Changing a nanobody against a DUF6917 protein

The target is a DUF6917 domain-containing protein from Actinomycetes: MRDNGSKREVTGTLVKVLAYRQDDRGRCLETFTSRCVRTGEIHELVTTTDTDPEAPIGPVGFLGFAEIDRAGVLDRGDEVWIGTKLLGTVLGFDASHFPDQHAILIHNGRTITGEDVGLEPEQQVRFRAW

The starting nanobody, numbered sequentially rather than by an antibody scheme, is: EVQLVESGGGLVQPGGSLTLSCAASGSMSGINRMAWYRQAPGKKRELVAGINEFGITKYMDSVKGRFTISRDNAKNSVYLQMNSLRAEDTAVYYCTARDRMSSYDKFINYWGQGTLVTVSS

The predicted pose of the binder on its target:
Amino acid sequence: MRDNGSKREVTGTLVKVLAYRQDDRGRCLETFTSRCVRTGEIHELVTTTDTDPEAPIGPVGFLGFAEIDRAGVLDRGDEVWIGTKLLGTVLGFDASHFPDQHAILIHNGRTITGEDVGLEPEQQVRFRAW
Amino acid sequence: EVQLVESGGGLVQPGGSLTLSCAASGSMSGINRMAWYRQAPGKKRELVAGINEFGITKYMDSVKGRFTISRDNAKNSVYLQMNSLRAEDTAVYYCTARDRMSSYDKFINYWGQGTLVTVSS
């Protein structure tokens, strides 16, 4: 059984678009499948080809940074939308990269970057329950 | 293009069981979701159960505890085990798959032809 109860949609605003890739992130994700996010927090959005959250993450692409506008709970399995674009599915969370950096790992099947998708600052990000 | 081949439909008595199967074939870039929908006569098509690329499942309320969706990623196949069938489960059941388009920011839904499930005394 994998259904979650109802929850509020979390939204954010892109504050910076990235164009970087990293061939081997090399770190495992946090074991928790959920993350509480508060308004004003800035989170890095990172894409991956991996689907196993317990294995070290390999290649990644950087979409950008999003400021949270509507607080809530992000769960593994939430879909990440910008406009009509489905950028992928939340795989997990990574806070071990740097002390102050919070990342949301998004499975897309490719290491796409914000530039690849043509993202622009001030676009709305929606994290929709599945 | 992706083709979906469904099987396992038929006539069954109330309280009985059926297993629906669906196999995806053709040119696939990366199926991230497979699902079963159903449509009864005079009713709108509704999601019955879905499963994503992580194995996370979703069920409509009326089938929870009775139906189980599962997926074999190696075969690109999805299954629906239907137990404790009721007359209201009578419908045409459709398999769907959402595949990533060659453009990395879009997906397309493919639909099977449907398989009839009739629950009747």

None of these binders has been made or tested, so every structure and binding effect is a prediction.

What happens if we change the binder's asparagine 32 to glutamine, glutamate 53 to valine and tyrosine 104 to lysine? Asn32 grazes the target's Thr89, Glu53 hydrogen-bonds to its Thr89 and His107, and Tyr104 contacts its Asn108 and Arg110. Predicted binding is improved, and this variant becomes the template for further changes. In a shifted pose, Gln32 bonds to target Thr89 and lies against Leu86 and Gly88, Val53 rests on target His107, and Lys104 has no lasting partner. Glutamine's longer reach may help, though no change is isolated.

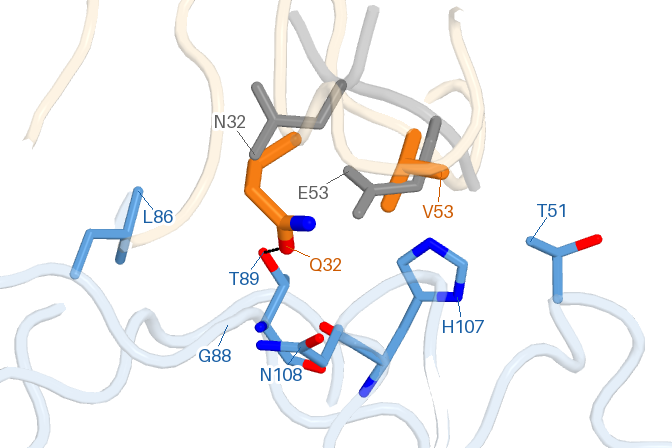
Asparagine 32 to glutamine and glutamate 53 to valine, with old side chains gray, new ones orange, and target residues including Thr89 and His107 blue. These views use one predicted model apiece and draw its polar contacts as dashes; the description keeps to bonds found in a majority of the models.

How about arginine 100 to leucine with serine 103 to histidine? Arg100 hydrogen-bonds to target Asn108 near the like-charged Arg110, while Ser103 skims target Asp116. Predicted binding is greatly reduced. Leu100 touches target Leu86 and Asn108 without hydrogen bonds, and binder Met101 loses its backbone bond to Leu86, so the loop may sit less well.

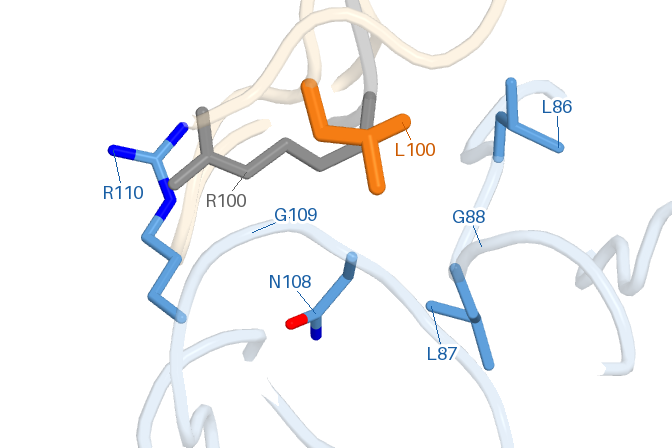
Arginine 100 to leucine, beside target Leu86, Asn108 and Arg110.

What follows from glycine 30 to alanine and aspartate 105 to methionine? Gly30 brushes target Asn108, and Asp105 forms a salt bridge with target Lys85. The pair is predicted to diminish binding sharply. Ala30 adds no contact and Met105 has no stable partner, making the lost charge pair a plausible contributor.

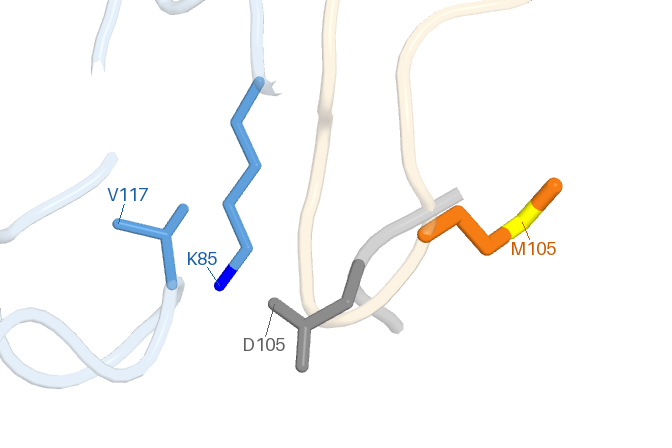
Aspartate 105 to methionine, with target Lys85 and Val117.

And arginine 33 to lysine, isoleucine 51 to leucine and aspartate 105 to glutamate? Arg33 pairs with target Glu79 and leans on Trp130, which binder Ile51 grazes, while Asp105 pairs with target Lys85. Predicted binding is reduced. Lys33 and Leu51 preserve their contacts, but Glu105 loses its salt bridge, suggesting that charge alone is insufficient there.

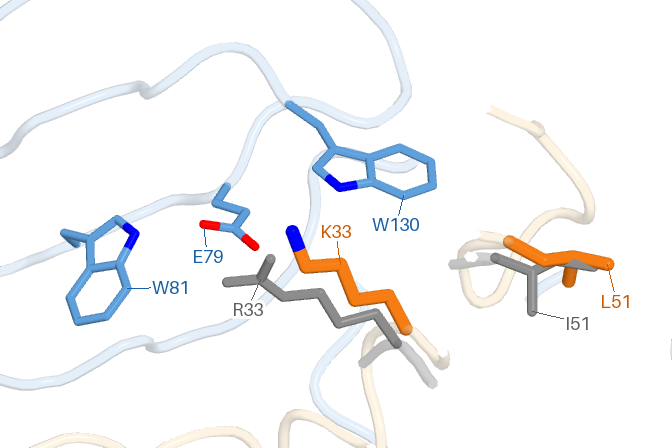
Arginine 33 to lysine and isoleucine 51 to leucine, near target Glu79 and Trp130.

Where do arginine 98 to leucine and serine 102 to threonine take us? Arg98 lies against target Leu86, and Ser102 has no regular contact. They are predicted to boost binding, and both enter the template. Leu98 meets target Trp81 and Leu86, Thr102 skims target Val117, and binder Met101 adds contact with target Leu87. Leucine probably suits this hydrophobic patch better than a charged side chain.

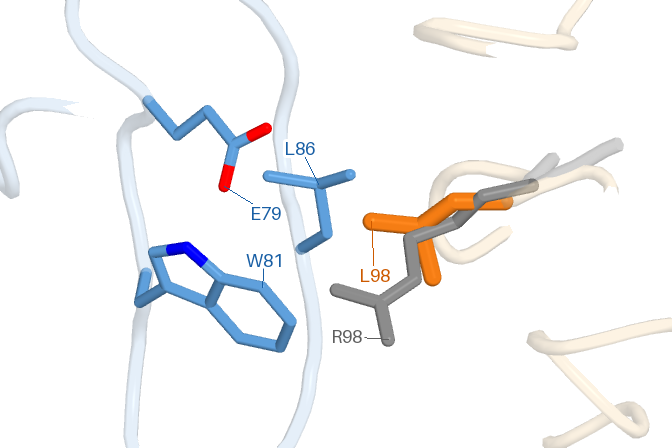
Arginine 98 to leucine, beside target Trp81 and Leu86.

What of valine 53 to glutamine and leucine 98 to histidine? Val53 touches the target's His107, and Leu98 its Trp81 and Leu86. Here predicted binding is reduced, although Gln53 gains hydrogen bonds to target Thr89 and His107, and His98 keeps leucine's neighbors. The new bonds may not repay the cost of stripping water from polar groups.

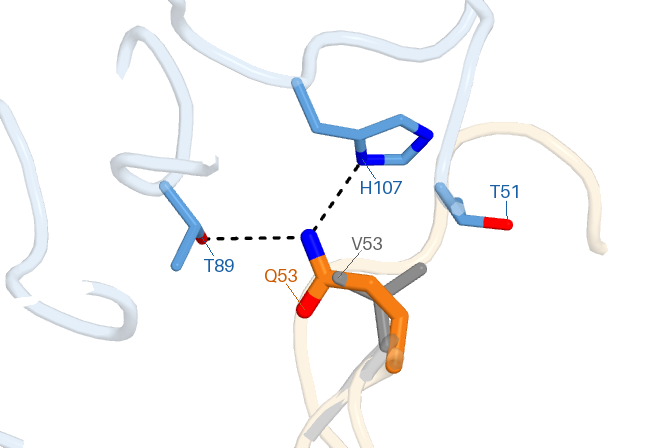
Valine 53 to glutamine, with target Thr89 and His107.

How does the binder take arginine 33 to tryptophan, threonine 57 to tryptophan and methionine 101 to aspartate? Arg33 holds target Glu79 and Trp130, Thr57 brushes target Met1, and Met101 lies along target Lys85, Leu86, Leu87 and Val117. Predicted binding is essentially unchanged, so the template stays. The pose shifts, Trp33 keeps only target Trp130, and Asp101 nearly loses touch. Trp57 settles against target Met1 and Arg2, perhaps helping offset those losses.

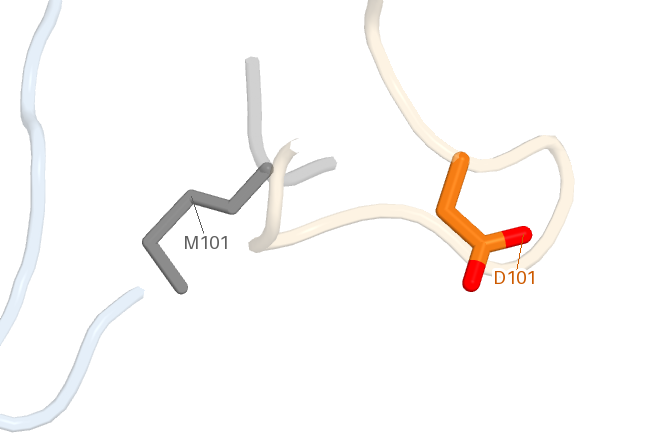
Methionine 101 to aspartate, with the old binder laid onto the new pose and no target residue near enough to draw.

What if glutamine 32 goes to histidine and asparagine 52 to histidine? Gln32 bonds to both backbone and side chain of target Thr89, and Asn52 rests on target Trp130. Predicted binding is strongly reduced. His32 bonds to target Glu79 and Thr89, and His52 to target Gly77. However, the Thr89 backbone bond disappears, as does a bond from binder Arg100 to target Asn108, so the rings may disturb the fit.

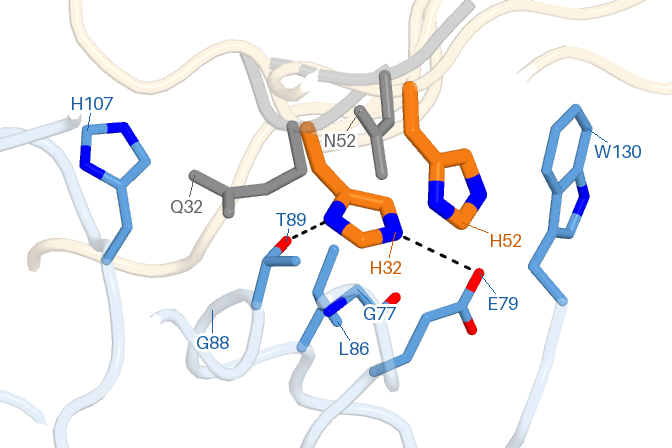
Glutamine 32 and asparagine 52 to histidine, among target Gly77, Glu79, Thr89 and Trp130.

What would you expect from isoleucine 56 to tyrosine, leucine 98 to threonine and threonine 102 to isoleucine? Ile56 skims target Arg76, Gly77 and Trp130, Leu98 covers target Trp81 and Leu86, and Thr102 grazes target Val117. Predicted binding is about unchanged, and nothing is carried forward. Tyr56 engages target Arg2, Arg76, Gly77 and Trp130, and Ile102 presses on target Val117, but Thr98 largely leaves its patch. Gains and losses may cancel.

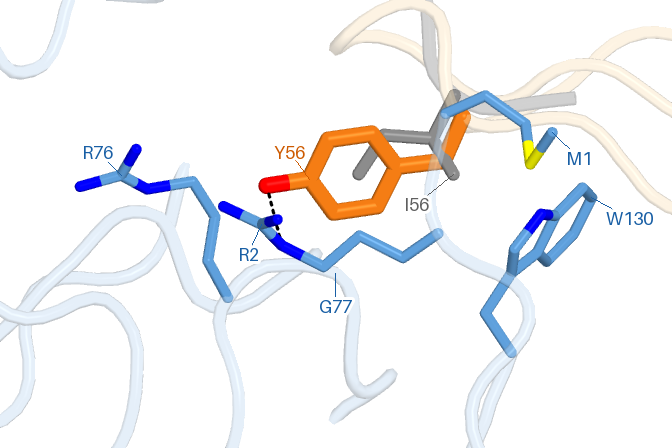
Isoleucine 56 to tyrosine, near target Arg2, Arg76 and Gly77.

How do asparagine 52 to tyrosine and aspartate 105 to asparagine fare? Asn52 sits against target Trp130, while Asp105 now only brushes target Lys85. They are predicted to diminish binding greatly. Tyr52 still meets target Trp130, Asn105 has no lasting contact, and binder Arg33 loses its packing against target Glu79. These modest differences do not explain so large a drop.

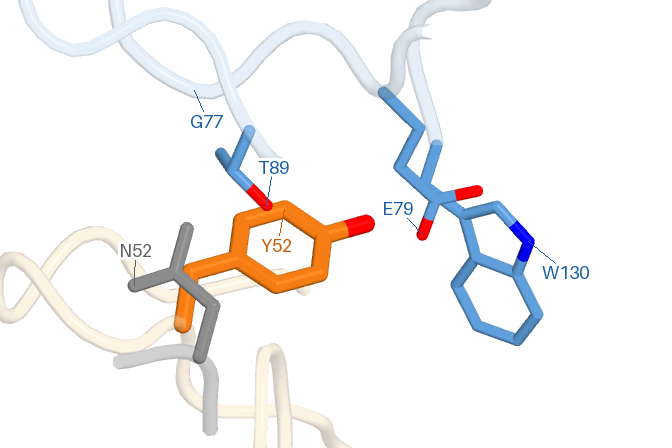
Asparagine 52 to tyrosine, with target Glu79 and Trp130.

What about arginine 33 to tyrosine, threonine 57 to tyrosine and aspartate 105 to glutamate? Arg33 contacts target Glu79 and Trp130, while the other two graze target Met1 and Lys85 respectively. Predicted binding is sharply reduced. Tyr33 retains only target Trp130, Tyr57 makes faint contact, and Glu105 makes none that lasts. Losing the Glu79 salt bridge with little compensation may contribute.

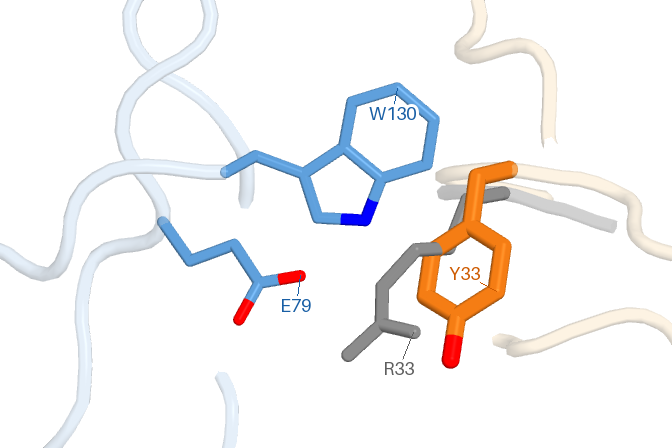
Arginine 33 to tyrosine, beside target Glu79 and Trp130.

What comes of glutamine 32 to tyrosine with leucine 98 to tyrosine? Gln32 engages the target's Leu86, Gly88 and Thr89, and Leu98 its Trp81 and Leu86. The result is a large reduction in predicted binding. Tyr32 keeps only target Leu86, and Tyr98 loses both partners. Both rings may be too bulky for these sites.

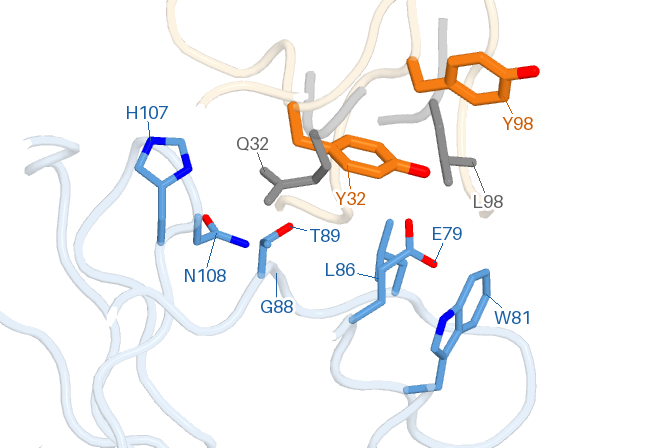
Glutamine 32 and leucine 98 to tyrosine, with target Trp81, Leu86 and Thr89.

And valine 53 to leucine with arginine 100 to leucine? Val53 touches target His107, while Arg100 rests on target Leu86 and bonds to Asn108. This variant is predicted to diminish binding. The leucines keep those neighbors without the hydrogen bonds, and binder Gln32 and Arg33 lose some packing, suggesting a looser fit nearby.

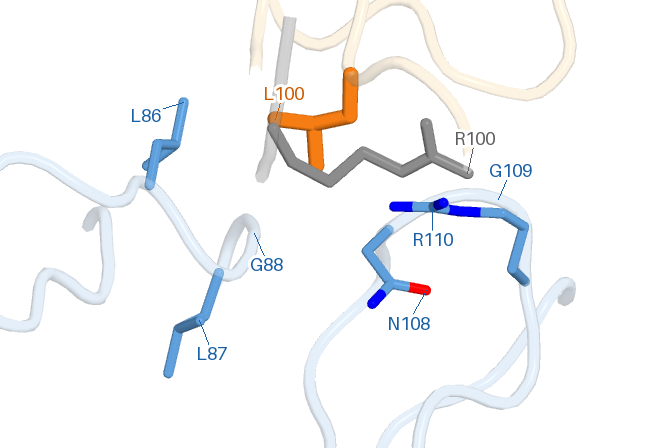
Arginine 100 to leucine, near target Leu86 and Asn108.

What happens with arginine 33 to isoleucine, asparagine 52 to tyrosine and methionine 101 to aspartate? Arg33 pairs with target Glu79, Asn52 meets target Trp130, and Met101 nestles around target Leu86. Predicted binding is greatly reduced. The binder cannot be placed reliably, so there are no new contacts to explain why.

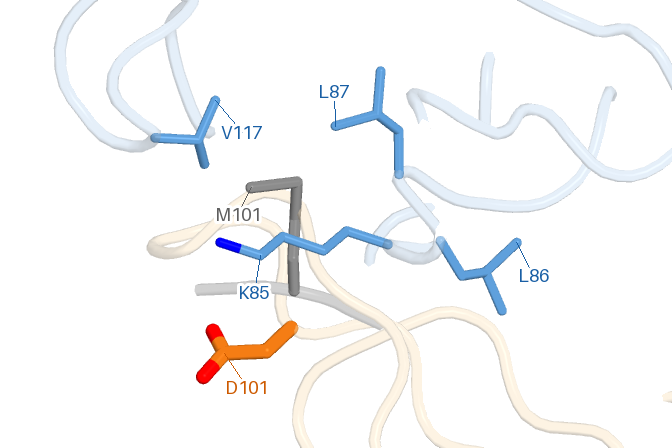
Methionine 101 to aspartate, with the variant laid onto the earlier pose beside target Lys85, Leu86, Leu87 and Val117.

What do isoleucine 56 to arginine, arginine 100 to proline and isoleucine 108 to tyrosine do? Ile56 skims target Arg76, Gly77 and Trp130, Arg100 bonds to target Asn108 near Arg110, and Ile108 has no regular partner. Predicted binding is improved, and all three are kept. Arg56 forms a salt bridge with target Asp78, bonds to the Arg76 backbone and lies against Gly77 and Trp130. Pro100 touches target Leu86, Tyr108 grazes target Trp130, and binder Leu98 loses its packing. The new charge pair and relief from repulsion by target Arg110 may outweigh the lost contacts.

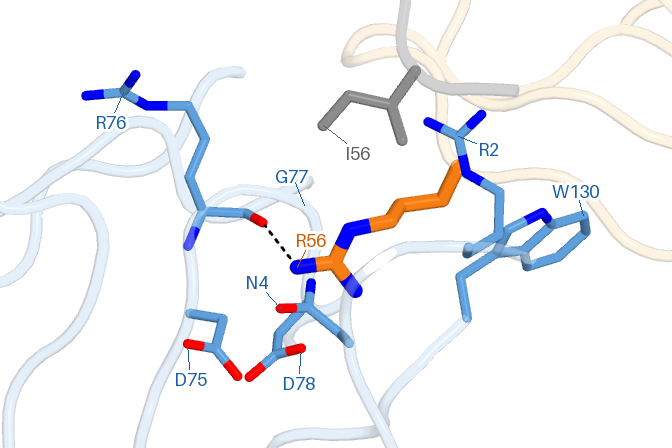
Isoleucine 56 to arginine, among target Arg76, Gly77, Asp78 and Trp130.

This variant is the best overall, with predicted binding greatly improved over the start and a confidently modelled interface: EVQLVESGGGLVQPGGSLTLSCAASGSMSGIQRMAWYRQAPGKKRELVAGINVFGRTKYMDSVKGRFTISRDNAKNSVYLQMNSLRAEDTAVYYCTALDPMTSKDKFYNYWGQGTLVTVSS

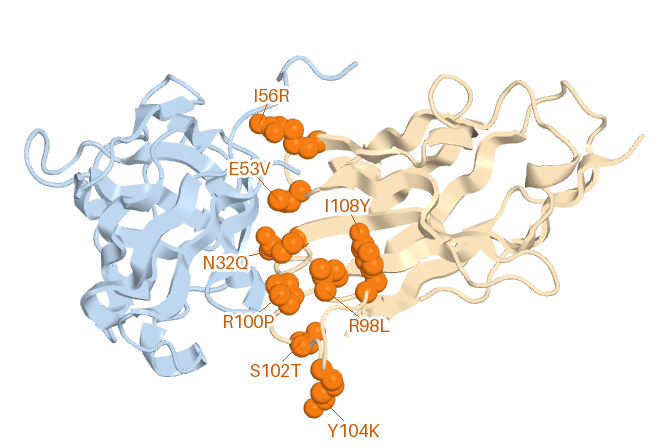
The final complex, with the target pale blue, the binder pale orange and side chains that differ from the start as orange spheres.

So what does this target want? The predictions favor glutamine at binder position 32 to bond with target Thr89, a small hydrophobic residue at 53 against target His107, and arginines at 33 and 56 facing target Glu79 and Asp78. Binder Asn52 and Lys58 flank target Trp130, while the aromatic Phe54, never varied, lies broadly across target Thr51, Arg76, Val90, Leu91 and their neighbors. In the binder's third loop, Asp99 pairs with target Arg110, Pro100 rests on target Leu86, and Met101 now meets target Arg110 and Ile112.

The predictions disfavor variants with rings at 32 or 52, leucine at 100, or any tested replacement of binder Asp105, although its faint contact leaves that unexplained. Because changes always come in groups, each preference is an inference, and extra hydrogen bonds alone do not ensure better predicted binding.